# Editing a minibinder against a DinB-like protein

The target was a DinB-like domain-containing protein from Paenibacillaceae, and the sequence used may represent one domain of it.

Target sequence: MQTALDRLNIWMTEVPVKFGGLSEQEISERPQPHKWSRKEILGHLCDSALNNLQRFVRAQYEEQPNTIIKYDQDQWVRLMNYQELPFEHILSFWVSLNKQIAAVWERTPENQLTNGFLLSEEQTVTLQWLIDDYVDHMEHHLNQIFGTK

The site on the target combined hydrophobic residues (I68, L119, W129, L130), a helical stretch of aspartates and histidines (D132, D133, D136, H137, H140, H141), and polar residues such as S48, N52, Q73 and Q123. The binder was a helical protein of 72 residues.

Starting binder sequence: LTAEMQEKLKELFGKLVNEYGEENYDEVAEMFEDGVENMSEFSIEALLQAVEDQGADDAQAAELFMAFALLN

Predicted structure:
Amino acid sequence: MQTALDRLNIWMTEVPVKFGGLSEQEISERPQPHKWSRKEILGHLCDSALNNLQRFVRAQYEEQPNTIIKYDQDQWVRLMNYQELPFEHILSFWVSLNKQIAAVWERTPENQLTNGFLLSEEQTVTLQWLIDDYVDHMEHHLNQIFGTK
Amino acid sequence: LTAEMQEKLKELFGKLVNEYGEENYDEVAEMFEDGVENMSEFSIEALLQAVEDQGADDAQAAELFMAFALLN
């Protein structure tokens, strides 16, 4: 838990700074017509935060194994309309969502980390795994935005 | 991605083509590429391990791919 929380707090500090190094054109341009802009990728991270925050909360009071409600990522980015929203709105949204995730993680008892989630009929993962995957997925996309690996 | 992971991903793609039909190759390729592009290396490793551990047939491999690709 503490490692994932440390990683999350570091990114919440670094991401606004790193975006400050990009022009509005660089943030908004799509590399190809069917690919997300950096702005839309950040929007996708907001969608990921929303959908995972529910899992982190519900895991602590729902009967195990928890079921996962999946979402259509492309439809969410399109319907949330991130490409047309002010960048600062999206950045503030991302920061606020992750501050709330951090607050939930800080209060999550250690014995909850082994709670199971059904990913598919025959595949389960733990709450600890989902927490680690949340941060890994975030870093994957942040590296995509900022051009590191 | 390691060379081993890339090889396993090619095998997984083959299973998806078999499951969805060769006539849908271009659509399956786009779906597979988009899914992998949105996954971290950690998620890809977990997916490949699950396919291997379960001895997944083509249908089961497609289900696992979608479960991991649509998680985040």

All structures and effects described here came from computational modelling and scoring of the interface, not from experiments. Each step edited the running best, and its edits were carried forward only where stated.

## The binder's C-terminal end and the target's acidic helix

Step 1 combined A67T with N72Y and ranked lower than the starting design. Binder A67 had rested against target L119, while the terminal N72 had hydrogen-bonded to target Y71 and D133 and lain against H137. The edited binder could not be placed reliably, so no new contacts were available to explain the drop.

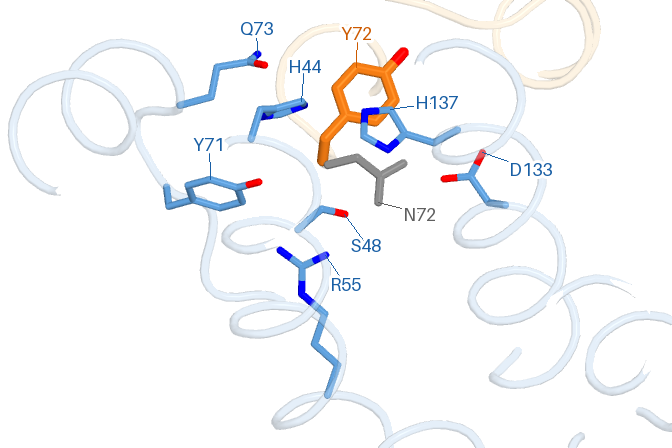
N72Y near target Y71, D133 and H137, with the old side chain in gray, the new one in orange and target residues in blue. Dashes in these pictures mark polar contacts in a single prediction; some don't hold up in repeat predictions, and the text doesn't count them.

In step 2, F42V and N72Y together scored below the starting design. Binder V42 still touched target D136, as the phenylalanine had, and binder Y72 kept the hydrogen bonds to target Y71 and D133. With so little changed, the contacts did not account for the result.

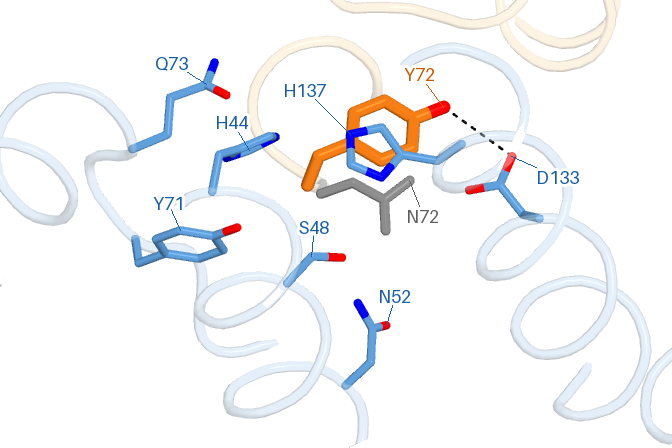
N72Y among target H44, S48, N52, Y71, D133 and H137.

Step 3 introduced N38Y and E63N, and predicted binding was much weaker. Binder N38 had only grazed target Q73 and nearby histidines, and binder E63 had lain against target S120, near the like-charged E121. No dependable model of the new complex emerged. Tyrosine may have been too bulky beside the histidines, but neither edit was tested alone.

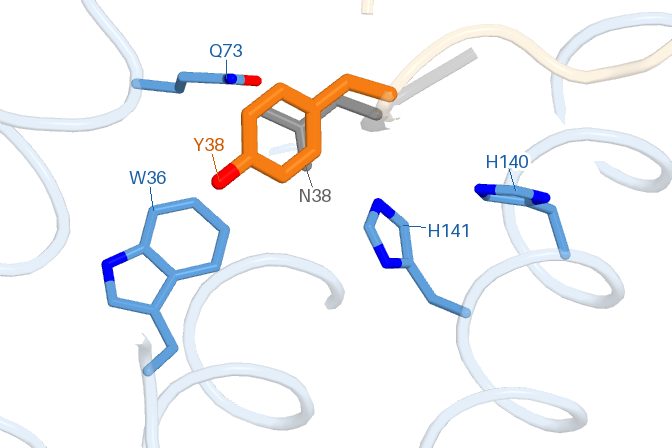
N38Y beside target W36, Q73, H140 and H141.

The single edit of step 4, L70T, was predicted to be advantageous and gave a new running best. Both leucine and threonine made only glancing contact with target K70 and Y71. The gains appeared at binder N72, which now lay against target H44 and Y71 and hydrogen-bonded to Q73. Replacing the leucine may have helped indirectly, by letting the binder's terminus settle into the site.

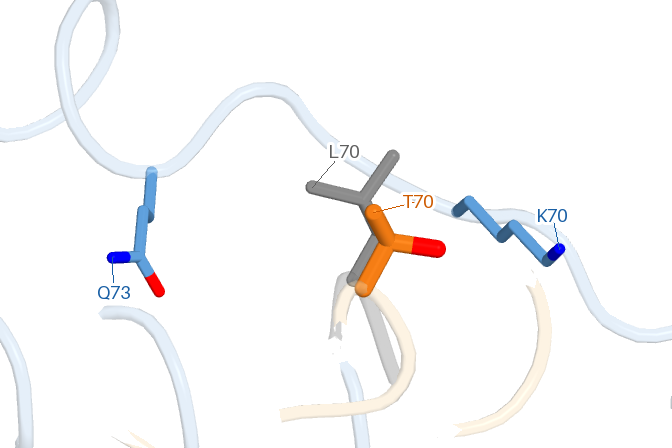
L70T next to target K70 and Q73.

Step 5 paired F42S with T70Q and scored above the running best, so both were carried forward. Binder F42 had spread over target W129, D132, D133 and D136, whereas serine hydrogen-bonded to D136, a natural partner for a hydroxyl. Binder Q70 made fuller contact with target K70 than threonine had. Backbone hydrogen bonds also formed from binder M39 to target H140 and from binder A69 to target Q73, while binder N72 lost some contacts and rearranged others. Either edit could have supplied the benefit.

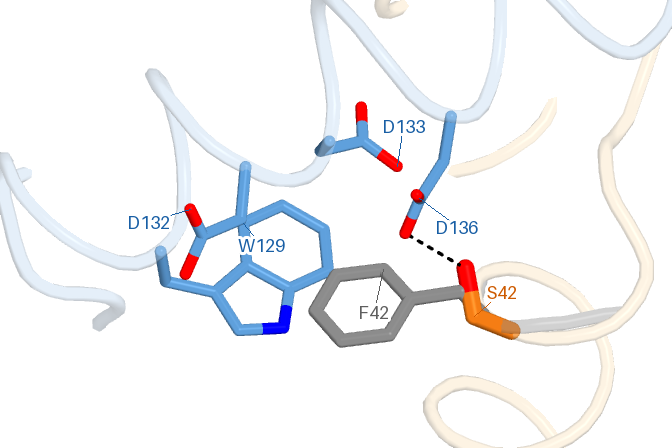
F42S facing target W129, D132, D133 and D136.

## The hydrophobic patch around target W129

S40N and F68L, in step 6, were predicted to weaken binding greatly. Binder S40 had touched only target D136, and asparagine added a hydrogen bond to D133 and contact with H137 and H140. Binder F68, however, had spanned target L119 and W129, and leucine reached only L119. The bond from binder M39 to target H140 also disappeared. Lost aromatic contact was a plausible cause, although crowding at binder position 40 could have contributed.

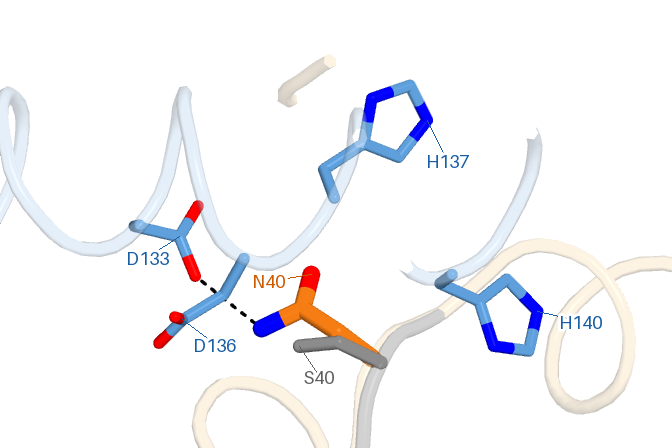
S40N alongside target D133, D136, H137 and H140.

Step 7 made A46G alone, and the design ranked lower. The methyl group of binder A46 had sat against target W129, and glycine kept no lasting contact with the target. The loss probably reflected that missing hydrophobic contact, perhaps together with glycine's tendency to loosen a helix.

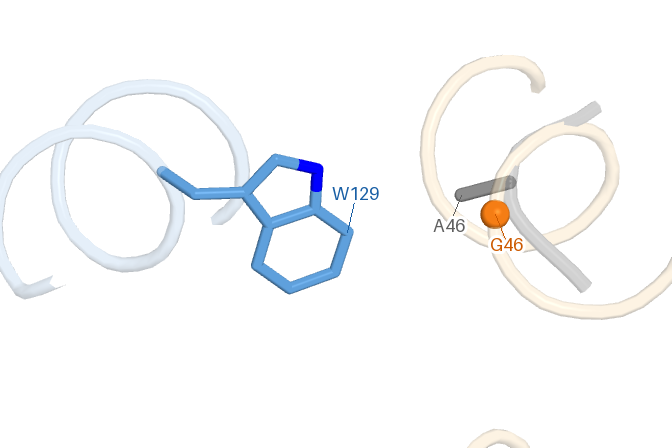
A46G opposite target W129.

For step 8, E63S with L71P was predicted to be severely damaging. Binder L71 had nestled among target I68, L119, W129 and L130, its backbone hydrogen-bonded to R55, and binder E63 had contacted target S120 and the backbone of E121. The variant's position on the target was uncertain. Proline restricts the backbone and lacks leucine's reach, which made it the likelier cause, though an unproven one.

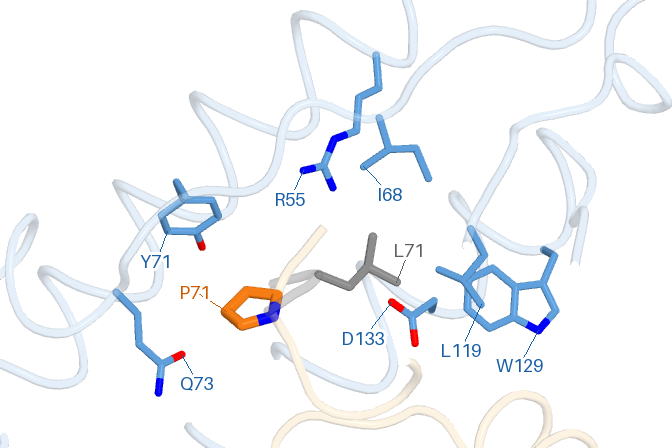
L71P surrounded by target R55, I68, L119 and W129.

## Charged and polar positions along the binder's helices

Step 9, E37D plus L64I, scored below the running best. Binder D37 kept the backbone hydrogen bond to target H140 but lost the salt bridge that the longer glutamate had made with K35. Binder L64 had leaned on target Q123, whereas the beta-branched isoleucine only brushed S120 and Q123. This step alone could not separate the two losses.

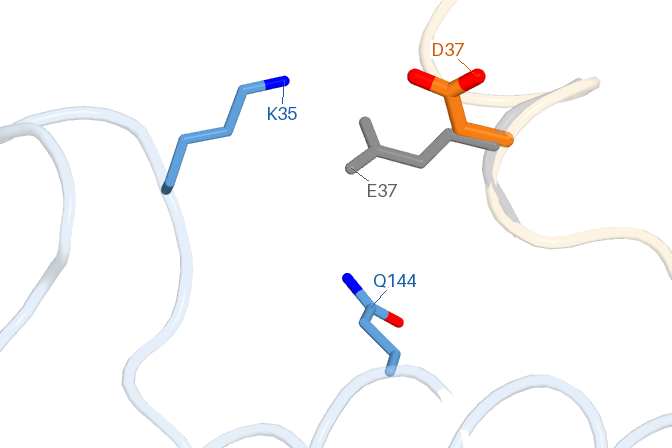
E37D near target K35 and Q144.

The charge reversal E45K, in step 10, was predicted to be tolerated, ranking about level with the running best, and was not retained. Neither glutamate nor lysine at this position in binder helix 3 held a persistent contact with the target, which probably explained why the charge mattered so little.

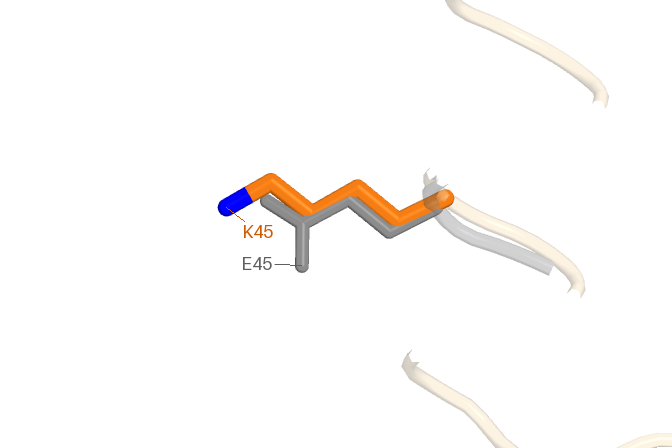
E45K on the binder, with no target residue close enough to be drawn.

Step 11 tried E37D by itself, and predicted binding was essentially unchanged, so the running best stayed as it was. Again the salt bridge to target K35 vanished and the backbone bond to target H140 remained. The bridge therefore seemed dispensable, which pointed to L64I as the likely source of the drop in step 9.

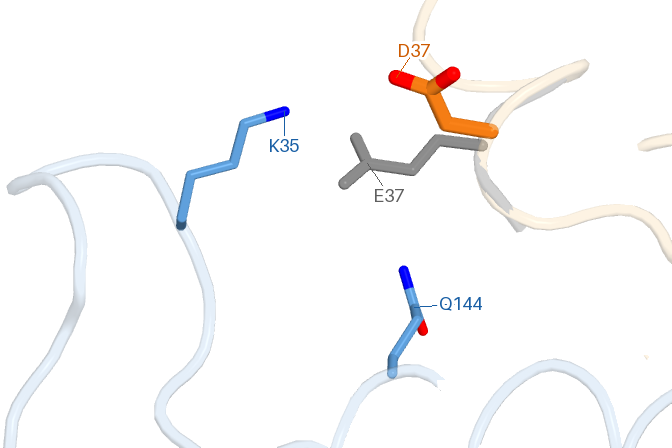
E37D shown with target K35 and Q144.

With S43D and A67F, step 12 ranked lower. Binder S43 had lightly touched target D133, and aspartate put a negative charge beside that carboxylate. Binder F67 extended alanine's contact with target L119 to I68 and K70, but binder Q54 lost its hydrogen bonds to target E122 and Q123, and binder E63 came away from target S120. Charge repulsion, displacement by the large ring, or both may have outweighed the added contact.

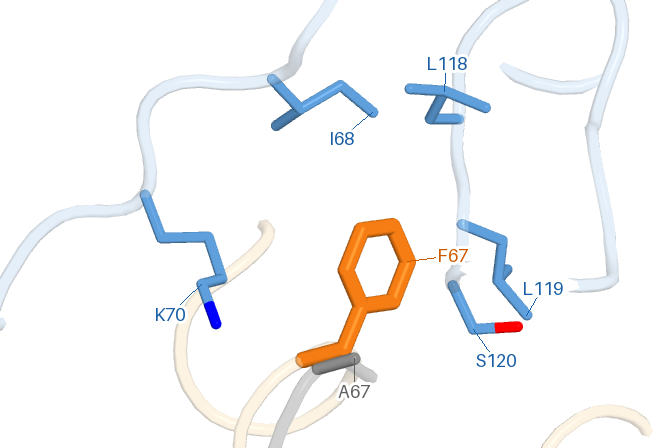
A67F against target I68, K70, L118, L119 and S120.

## The surface around target D133 and D136

Step 13 brought in S40Y and S42K and scored far below the running best. Binder Y40 kept serine's contact with target D136, hydrogen-bonded to D133 and touched H137 and H140. Binder K42 replaced a hydrogen bond to target D136 with a salt bridge. These apparently favorable contacts did not explain the result, although step 6 had also fared badly with a larger residue at binder position 40.

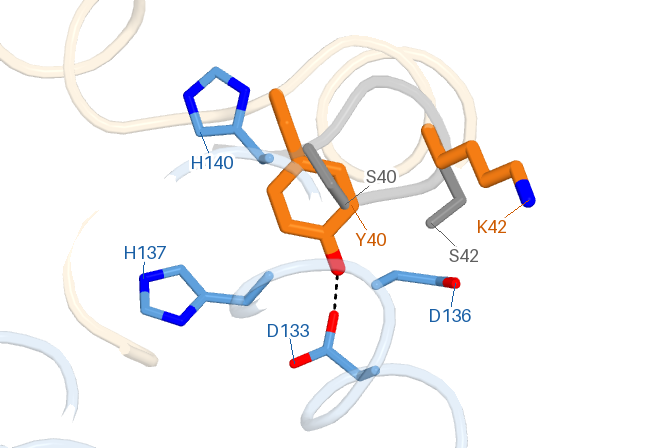
S40Y and S42K beside target D133, D136, H137 and H140.

In step 14, E37D and S42R were predicted to strengthen binding, and both entered the running best. Where binder S42 had only hydrogen-bonded to target D136, arginine formed a salt bridge with it and lay along W129, D132 and D133, despite the like charge of target R7 nearby. Binder S40 gained a hydrogen bond to target D133 and contact with H137, while binder M39 lost its bond to target H140. Binder D37 again gave up the bridge to target K35. Because E37D alone had been neutral, the arginine probably supplied the gain, by combining broad contact with a charge suited to the aspartates.

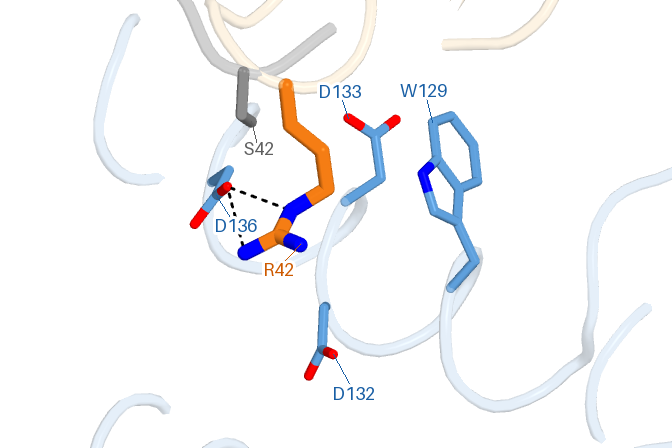
S42R with target W129, D132, D133 and D136.

## The target's polar pocket and strand region

Step 15 combined A46I with N72W and ranked far lower than the running best. Binder A46 had touched target W129. Binder N72 had hydrogen-bonded to target S48, N52 and D133, and through its backbone to H44 and Y71. No trustworthy placement was found for the variant. Both edits added bulk at what looked like close-fitting positions, so either may have prevented the binder from seating.

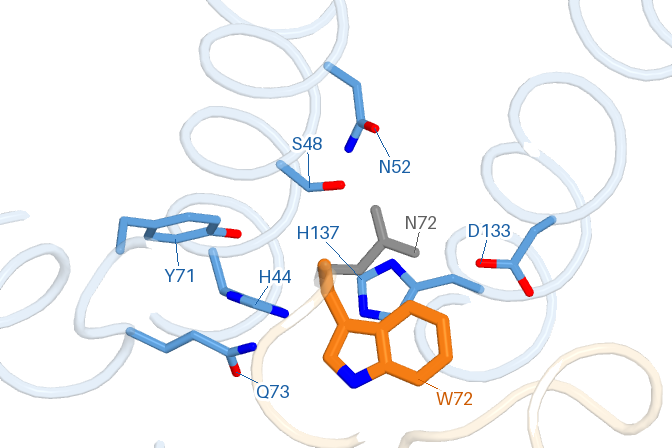
N72W amid target H44, S48, N52, Y71, D133 and H137.

Predicted binding was also much weaker after step 16, which made D37I and L64R. Binder I37 preserved the backbone bond to target H140, and binder R64 exchanged leucine's contact with target Q123 for a salt bridge with E122. Hydrogen bonds from binder Q54 to target Q123 and from binder N72 to target H44 were lost. As in step 9, disturbed contact around target Q123 may have been costly, though D37I could not be excluded.

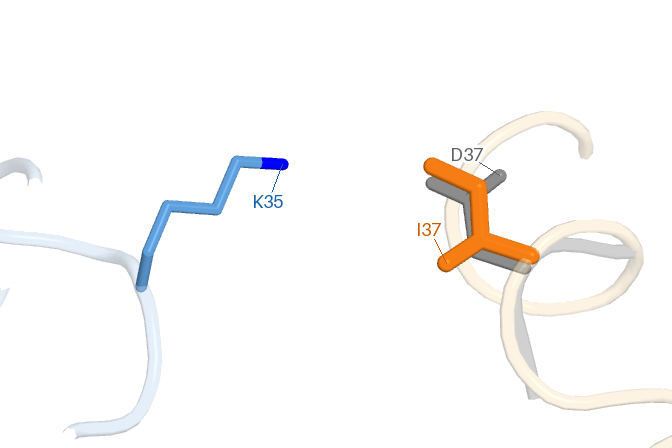
D37I close to target K35.

F68R, the only edit in step 17, was predicted to be highly damaging. Binder F68 had fitted against target L119, Q123 and W129, whereas arginine merely skimmed Q123. Farther away, binder S40 shifted from target D133, D136 and H137 to H140. A charged side chain apparently could not replace the ring on this hydrophobic surface, and, like leucine in step 6, it lost contact with target W129.

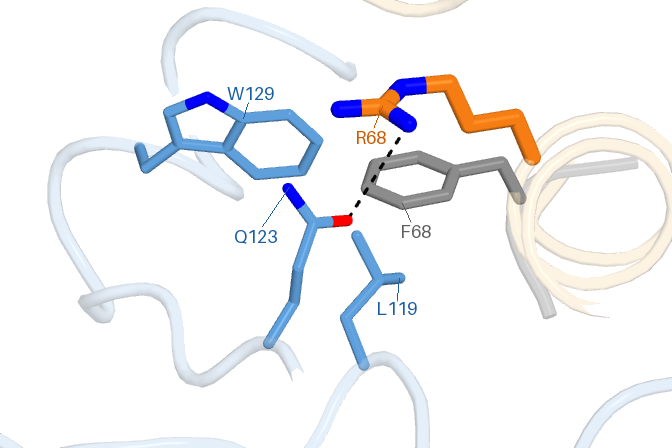
F68R facing target L119, Q123 and W129.

## The whole interface

The best design overall came from step 14. It ranked far higher than the start and had a confidently predicted interface. Its net edits were E37D, F42R (by way of serine) and L70Q (by way of threonine).

Final binder sequence: LTAEMQEKLKELFGKLVNEYGEENYDEVAEMFEDGVDNMSERSIEALLQAVEDQGADDAQAAELFMAFAQLN

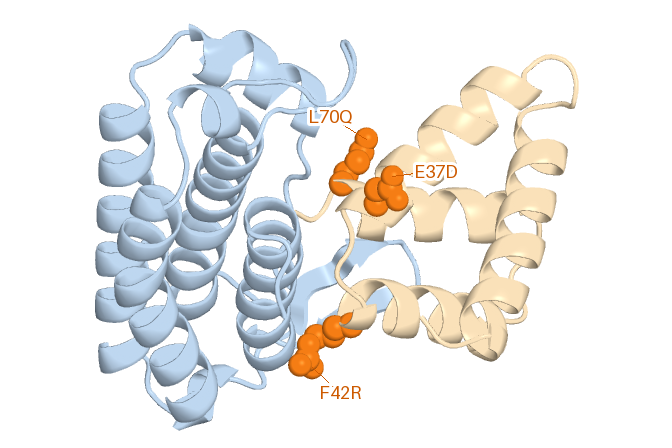
The final complex, with the target in pale blue, the binder in pale orange and side chains that differ from the start as orange spheres.

The predictions favored a binder that covered the target's hydrophobic patch with nonpolar side chains. Single edits supported an aromatic ring at binder position 68 and alanine over glycine at 46, both against target W129. Paired edits gave less direct support for keeping binder L64, A67 and L71.

Opposite the target's aspartates, the predictions favored arginine at binder position 42, with small serines at 40 and 43. The binder's terminus did best with asparagine at 72, hydrogen-bonded into the polar pocket, and a polar residue such as glutamine at 70. Binder position 37 accepted either acidic side chain, and position 45 tolerated a charge reversal.

The edits to avoid, on these predictions, were arginine at binder position 68 and glycine at 46. Less certainly, they included added bulk at 38, 40, 46, 67 or 72, proline at 71, and a negative charge beside target D133. A new salt bridge or hydrogen bond was no guarantee of stronger predicted binding, particularly when existing contacts with target W129 or Q123 were lost.